The target was a DUF4065 domain-containing protein from Sphingomonadaceae, with the sequence: MSVVLQDRTEAVAHYVIARSDPNKLGAVKLNKVMWFADIEAYRRFGTTITGQMSYEKRQHGPVPNNIVRSIRRLEQDDAIATREVPTFGGITRREHIWLKKPNVAIFSADEVDILNEAIDWVCHGHTAKSISELSHDALWEAAELGEQIPIGAASISADDIDGDDMAWALKEMSHC

The starting design was a three-helix minibinder of 63 residues: HLTLLKIVAILVRKTADPVPPDSNRRILVNFVKNILAKWYGVSPEELEKLESTMERLFDKLSQ

The predicted pose of the binder on its target:
Amino acid sequence: MSVVLQDRTEAVAHYVIARSDPNKLGAVKLNKVMWFADIEAYRRFGTTITGQMSYEKRQHGPVPNNIVRSIRRLEQDDAIATREVPTFGGITRREHIWLKKPNVAIFSADEVDILNEAIDWVCHGHTAKSISELSHDALWEAAELGEQIPIGAASISADDIDGDDMAWALKEMSHC
Amino acid sequence: HLTLLKIVAILVRKTADPVPPDSNRRILVNFVKNILAKWYGVSPEELEKLESTMERLFDKLSQ
């Protein structure tokens, strides 16, 4: 039954939905939570929680690949339900309500902590550490709609420059 | 005392690793240019002059 990257994206989405207040988490914020969590995991471990190394640039933010399919599968399995909730001005927004417990066992303790921090940051305004806002804006502006935005580039911070980076740069710029 | 060229080299290295094979070079170069503009105030004219250096460095790292 277990599966690779598609299952991890689905599992991450399920976890985030299950641990979030549906009034604060909508479809756009779900994508943002996943984005920040994957960036933080990449910063710490060189891997992402979903296994995706890039997200698609869409109108309202980076979107995990296959997220629509992941949500549909969760709905088909009765693991979540989706409803449309009225907002001001007659516009509706989509809310996801969990119906079954997410499979937490596939995540390490560090991954769970990162996911919880990302949920808090996005949904409640609590600080998630160390995502460089300038790197995020710079990367967003570098791509066209529909292109893949690499997580590795989004994770860059000035604080990440270390002696190995410096030694490499000195070697490359010396030329002789 | 880090020169602009060293900053460019570090940003290129950090940007190249790890990138899916189908990530296009244009996004990576534009990202580095945007960082240089936003963090270091590098003018558009100077960014254009630096582009060939960025391409060469990305080529070295794509091995």

Every structure and binding outcome described here was predicted by computation, and none was measured.

The site mixed nonpolar surface with many acidic side chains. Binder helix 1 lay along the target from Asp160 to Met173, while helix 2 covered the stretch from Leu134 to Glu147 and set its Phe31 among the target's Ser135, Ala138, Leu139, Ala153 and Ile156. Helix 3 reached the target's Trp168 and Glu172. Each candidate was made from the running best, initially the starting design, and compared with it.

The first candidate, K38R+R56E, was predicted to weaken binding. Binder Lys38, in helix 2, had rested against the target's Asp137 and Ala138 and formed a salt bridge with Glu141, whereas Arg56 in helix 3 had no consistent partner. The variant could not be placed reliably on the target, so neither the bulkier cation nor the charge reversal could be singled out.

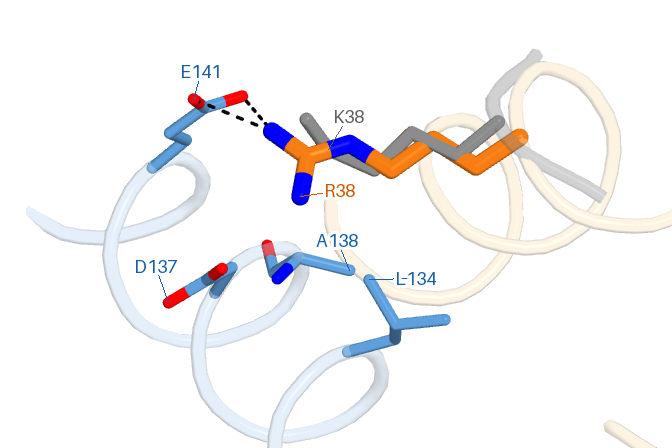
The K38R swap beside target Asp137, Ala138 and Glu141, with the old side chain in gray, the new one in orange and target residues in blue. Here and below, any dashes link polar atoms that lie close in one sampled model; only those that persist from model to model count as bonds in the text.

With A9D+K14R, predicted affinity stayed about the same. In binder helix 1, Asp9 gave up the alanine's packing against target Trp168, Ala169 and Met173. Arg14 kept the salt bridge to target Asp165 but lost the lysine's contacts with Ile156 and Asp160. New packing of binder Ile7 and Tyr40 against target Met166 may have compensated. The swaps were not kept.

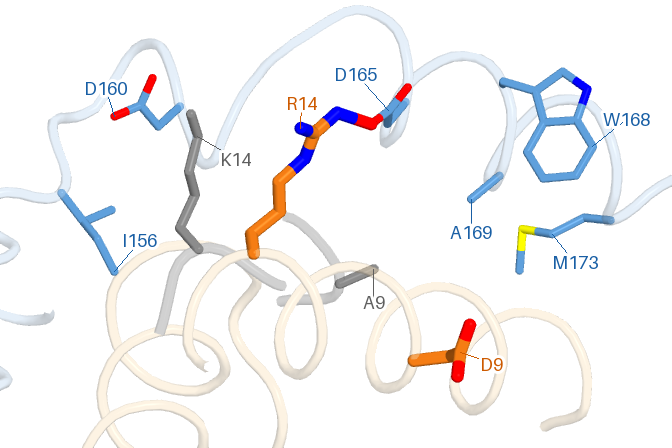
A9D and K14R, with target Ile156, Asp160, Asp165, Trp168, Ala169 and Met173.

The modelled interface deteriorated with A9Q+N30R+I35S. Binder Ala9 had faced the nonpolar patch around target Trp168, while Asn30 and Ile35 had touched the target's Ala142 and Ala138, respectively. Longer polar side chains at 9 and 30 and a smaller one at 35 may have matched these surfaces poorly, but no dependable model of the complex was available to show it.

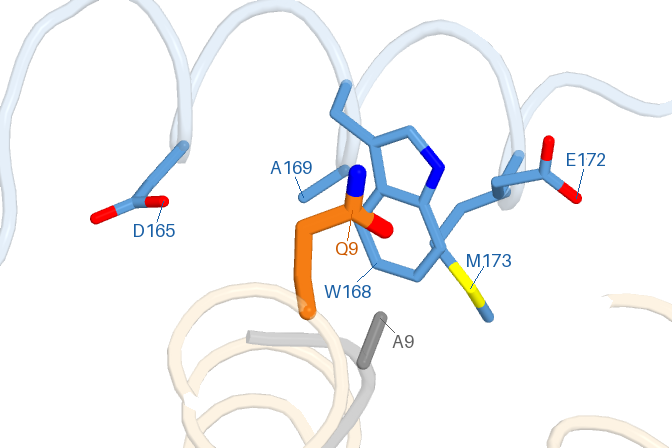
A9Q laid onto the earlier design's pose, near target Trp168, Ala169 and Met173.

For N34M+K38E, predicted affinity fell sharply. Binder Asn34, in helix 2, had hydrogen-bonded to the backbone of target Ala138, a role for which methionine is ill suited. Glutamate at 38 put a negative charge where lysine had paired with target Glu141. Either was a plausible cause, although the variant's position on the target was uncertain.

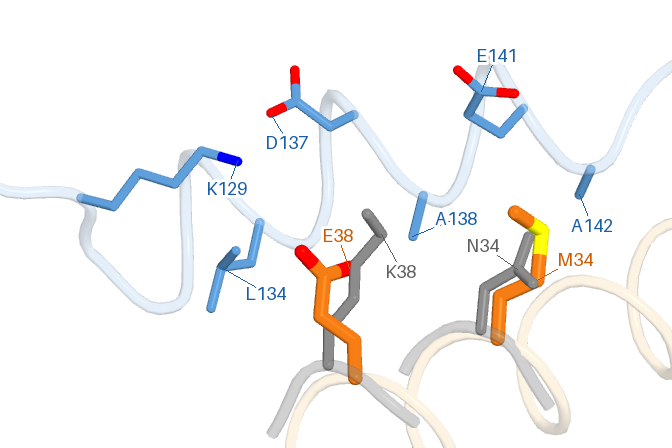
N34M and K38E, with target Asp137, Ala138, Glu141 and Ala142.

L28R+L61V made the modelled interaction weaker. Binder Leu28 in helix 2 had only grazed target Pro150, and Leu61 in helix 3 had leaned on target Trp168. The shorter valine may have reached that ring less well, but without a trustworthy placement the effects of the swaps could not be separated.

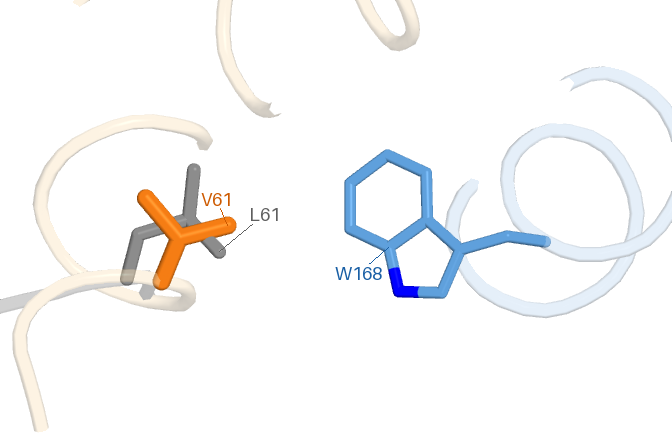
L61V beside target Trp168.

The single swap W39K was predicted to strengthen binding greatly. In binder helix 2, Trp39 had lain against the target's Leu134, Ser157 and Ala158. Lysine still touched Leu134 and added a salt bridge to target Asp159. Nearby, binder Lys38 gained contact with Leu134, while Ile35 lost contact with Ala138. Lysine probably suited this spot because its hydrocarbon stem could cover nonpolar surface while its charged tip met an acid. This candidate became the running best.

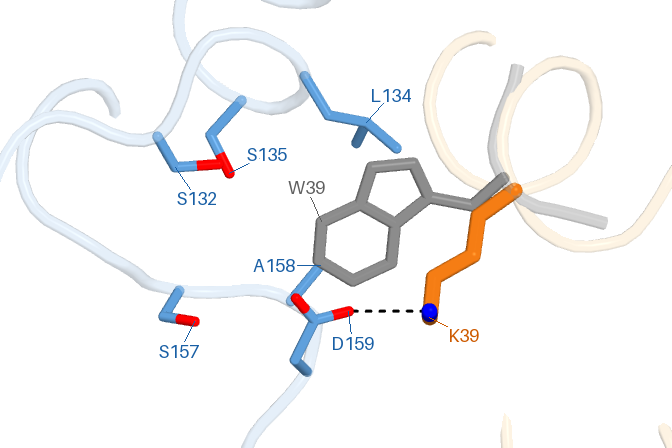
W39K among target Leu134, Ser157, Ala158 and Asp159.

On that background, D17R decreased predicted affinity. Binder Asp17 in helix 1 had made no lasting contact, and arginine formed salt bridges with target Asp162 and Asp165, while binder Ile10 lost its packing against target Ile161. The contacts did not clearly explain the result, a reminder that new salt bridges need not improve an interface as a whole.

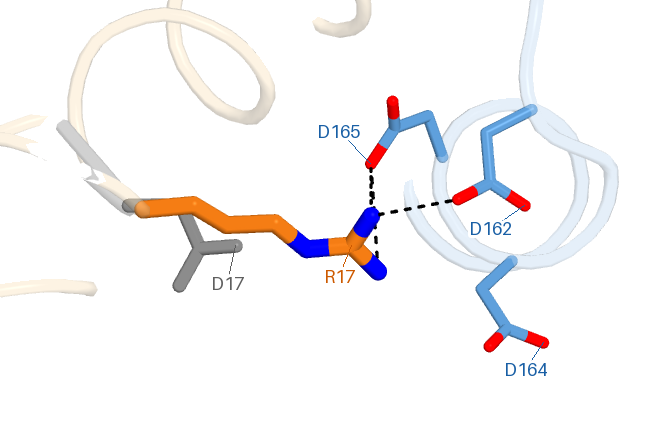
D17R near target Asp162, Asp164 and Asp165.

R13V+N24V+I35W caused a large fall in predicted affinity. In the running best, binder Arg13 lay against target Trp168, the loop residue Asn24 skimmed target Glu147, and Ile35 fitted against target Leu134 and Ala158. No convincing arrangement emerged for the variant. Tryptophan may have been too bulky at 35, or valine too short and uncharged at 13.

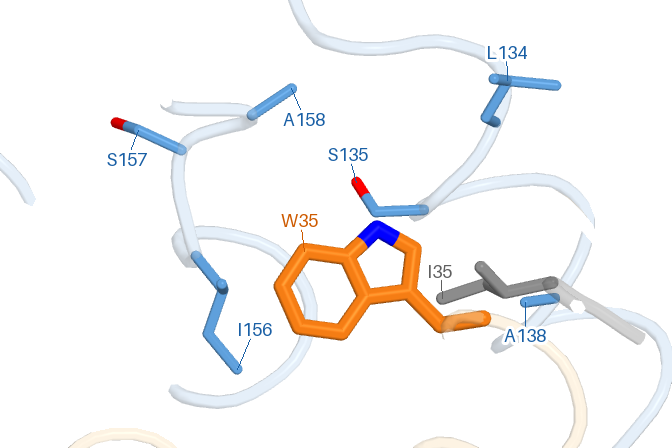
I35W with target Leu134, Ser135, Ala138 and Ala158.

The modelled interaction got much weaker with K14F+K38T. Binder Lys14 had hydrogen-bonded to the backbone of target Asp160 and paired with Asp165, whereas phenylalanine merely rested against Asp160 and Ile161. Binder Thr38 kept none of the lysine's contacts, and Ala9, Ile10 and Leu57 each lost some packing. Removing positive charge from both helices probably mattered against so acidic a site.

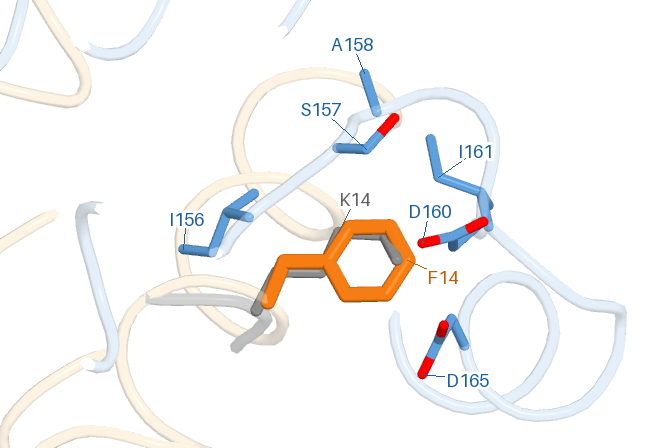
K14F near target Asp160, Ile161 and Asp165.

With L5D+P18A+K38A, predicted affinity rose. In binder helix 1, Asp5 touched target Met173 as leucine had. Ala18 kept the backbone hydrogen bond to target Tyr42 and the packing against Gly152 and Ile156, though it no longer packed against the tyrosine. Ala38 lost the salt bridge to target Glu141 and only brushed Leu134. Elsewhere, binder Arg13 and Lys14 gained contact with target Asp164 and Ile156, respectively, and Asp17 came close to the like-charged target Asp165. These mixed changes did not readily explain the gain, and no swap could be credited alone. All three passed into the running best.

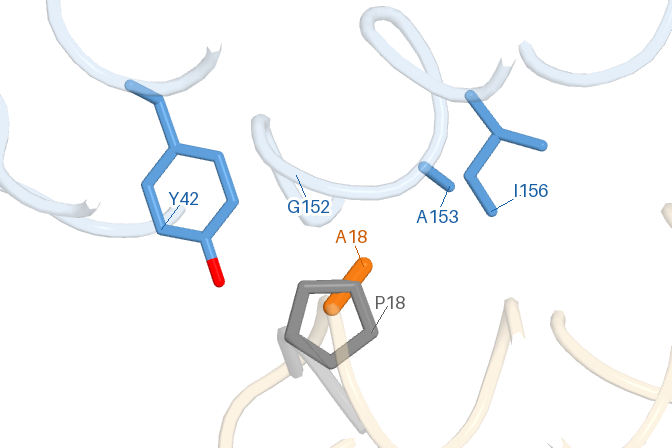
P18A with target Tyr42, Gly152, Ala153 and Ile156.

D17R+A38K improved the modelled interface. Restoring binder Lys38 recovered the packing against target Leu134, Asp137 and Ala138 and the salt bridge to Glu141. Binder Arg17 replaced a like-charge encounter with salt bridges to target Asp162 and Asp165. Since D17R alone had been unfavorable earlier, either the lysine supplied the gain or arginine suited the altered helix 1 better. This candidate took over as the running best.

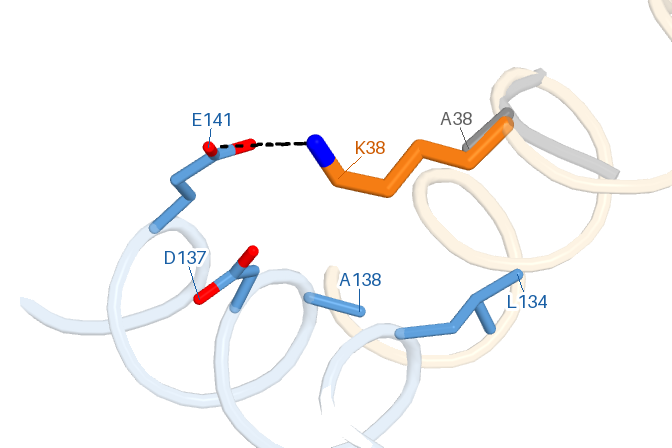
A38K beside target Leu134, Asp137, Ala138 and Glu141.

R13E+A18L+N34V was predicted to weaken binding severely. Binder Glu13 still touched target Trp168, but it set a negative charge beside Asp165, the arginine's former salt-bridge partner. Along the same helix, Lys14 lost its hydrogen bond to the target's Asp160 backbone and Arg17 lost its salt bridges. Binder Leu18 added packing against target Tyr42, while Val34 gave up the hydrogen bond to target Ala138. Repulsion at 13 was a likely contributor, though it was not tested alone.

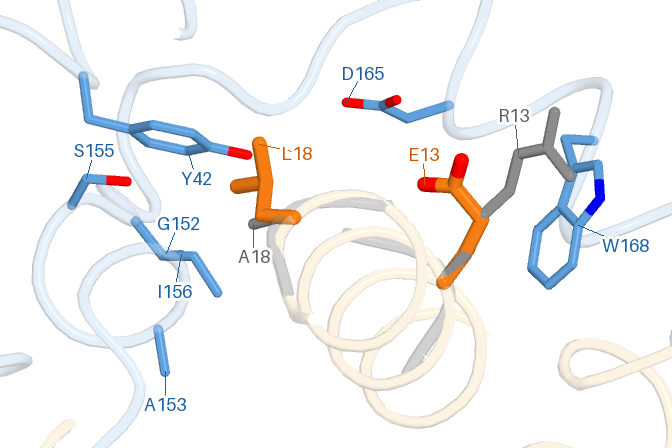
A18L and R13E, with target Tyr42, Gly152, Ile156, Asp165 and Trp168.

Predicted affinity decreased with N34H. The histidine touched target Ala138, Glu141 and Ala142 and hydrogen-bonded to Glu141, but the asparagine's bond to the Ala138 backbone disappeared. Binder Lys38, a helical turn away, also lost its packing against Asp137 and Ala138. This isolated swap suggested that a compact amide bonded to the backbone fitted better than a ring with broader contact.

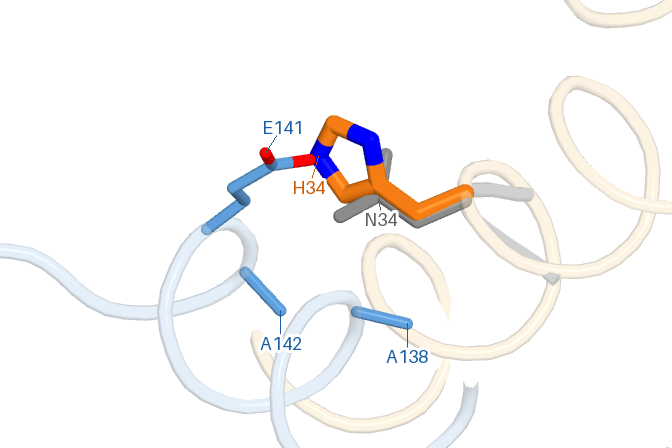
N34H with target Ala138, Glu141 and Ala142.

K38L+K60Y left the modelled interaction weaker. Binder Leu38 retained only the contact with target Leu134, and Tyr60 in helix 3 scarcely reached target Glu172, with which lysine had formed a salt bridge. Packing along helix 1 showed both gains and losses. The likeliest cost was the lost charge pairing with target Glu141 and Glu172.

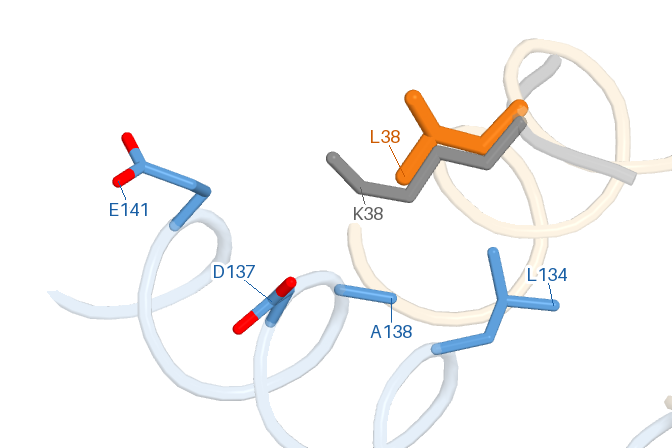
K38L near target Leu134, Asp137, Ala138 and Glu141.

With R17H+N30L+N34L, the modelled interface deteriorated markedly. Binder His17 no longer engaged target Asp162 and Asp165. The leucines at 30 and 34 still met target Ala142 and Ala138, but could not reproduce the asparagines' hydrogen bonds to the backbone there. Binder Ile35 and Lys38 also lost packing. Similar size apparently could not stand in for polar bonding, although the share due to each swap was unknown.

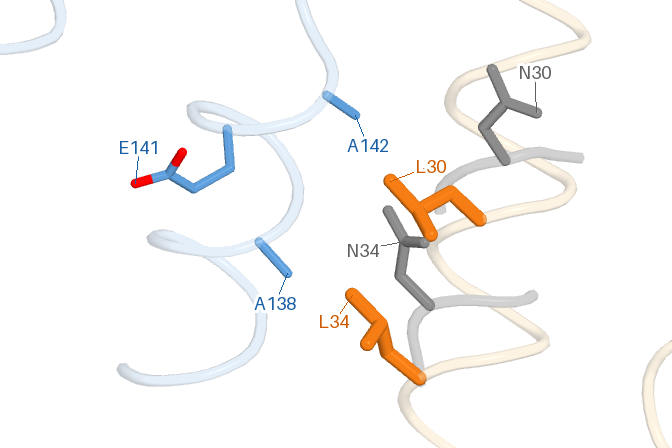
N30L and N34L, with target Ala138, Glu141 and Ala142.

Predicted affinity fell steeply for I27T+K38D+M54I. In binder helix 2, Thr27 kept the contacts with target Ala143 and Glu147 and added a hydrogen bond to the latter, while Asp38 lost the Glu141 salt bridge and made only a glancing contact with Ala138. Position 54 in helix 3 had no regular target partner before or after. Polar contacts from binder Ala18, Arg26 and Asn30 also vanished. A short acid close to target Asp137 and Glu141 may have unsettled the wider interface.

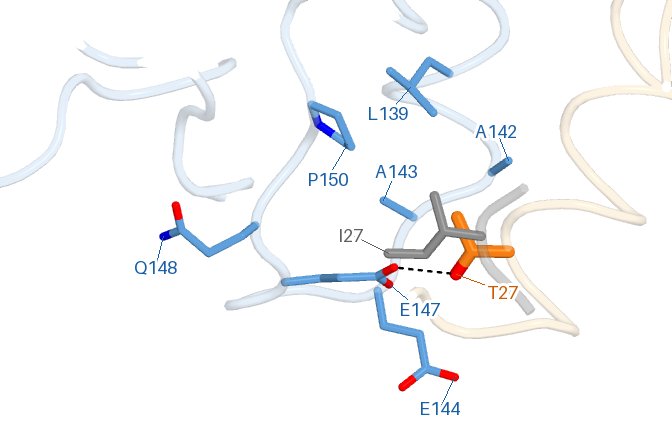
I27T among target Ala142, Ala143 and Glu147.

N34I+I35S made the modelled interaction far weaker. Binder Ile34 touched target Ala138, Glu141 and Ala142 without the backbone hydrogen bond. Ser35 hardly reached the surface that isoleucine had covered at target Leu134, Ser135 and Ala138, and binder Lys39 lost contact with target Ala158. These neighboring positions seemed to call for opposite chemistry, polar at 34 and nonpolar at 35.

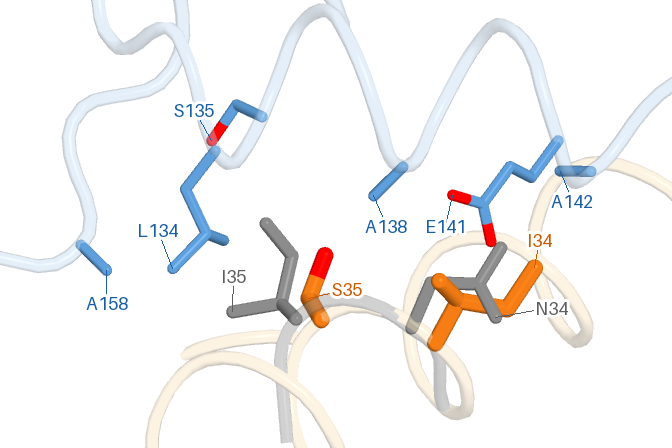
N34I and I35S, with target Leu134, Ser135, Ala138, Glu141, Ala142 and Ala158.

The best design overall came from the D17R+A38K candidate, which differed from the start by L5D+D17R+P18A+W39K and had a far higher predicted affinity: HLTLDKIVAILVRKTARAVPPDSNRRILVNFVKNILAKKYGVSPEELEKLESTMERLFDKLSQ

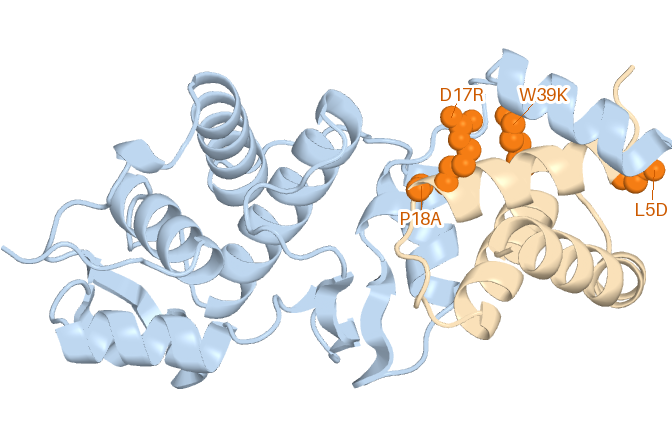
The whole final complex, with the target in pale blue, the binder in pale orange and the side chains that differ from the start as orange spheres.

The predictions favored a binder that met this target's acids with long, positively charged side chains. The clearest case was binder Lys39, which paired with target Asp159 while resting against Leu134. Binder Lys38 served target Glu141, Arg13 and Lys14 engaged the stretch from Ile156 to Trp168, Arg26 met Glu147, and Arg56 and Lys60 met Glu172. Binder Arg17 reached target Asp162 and Asp165, but its own benefit remained uncertain.

The favored design also kept asparagines at binder positions 30 and 34, bonded to the backbone of target Ala142 and Ala138, with the firmer evidence at 34. Nonpolar packing came from binder Ala9, Ile10, Leu57 and Leu61 around the target helix bearing Trp168, and from Ile27, Phe31 and Ile35 on helix 2, although Ile10, Phe31 and Leu57 were never varied. Mostly through combined swaps, the predictions argued against acids at binder positions 13 and 38, nonpolar or ring-bearing replacements for Asn34, and either serine or tryptophan in place of Ile35.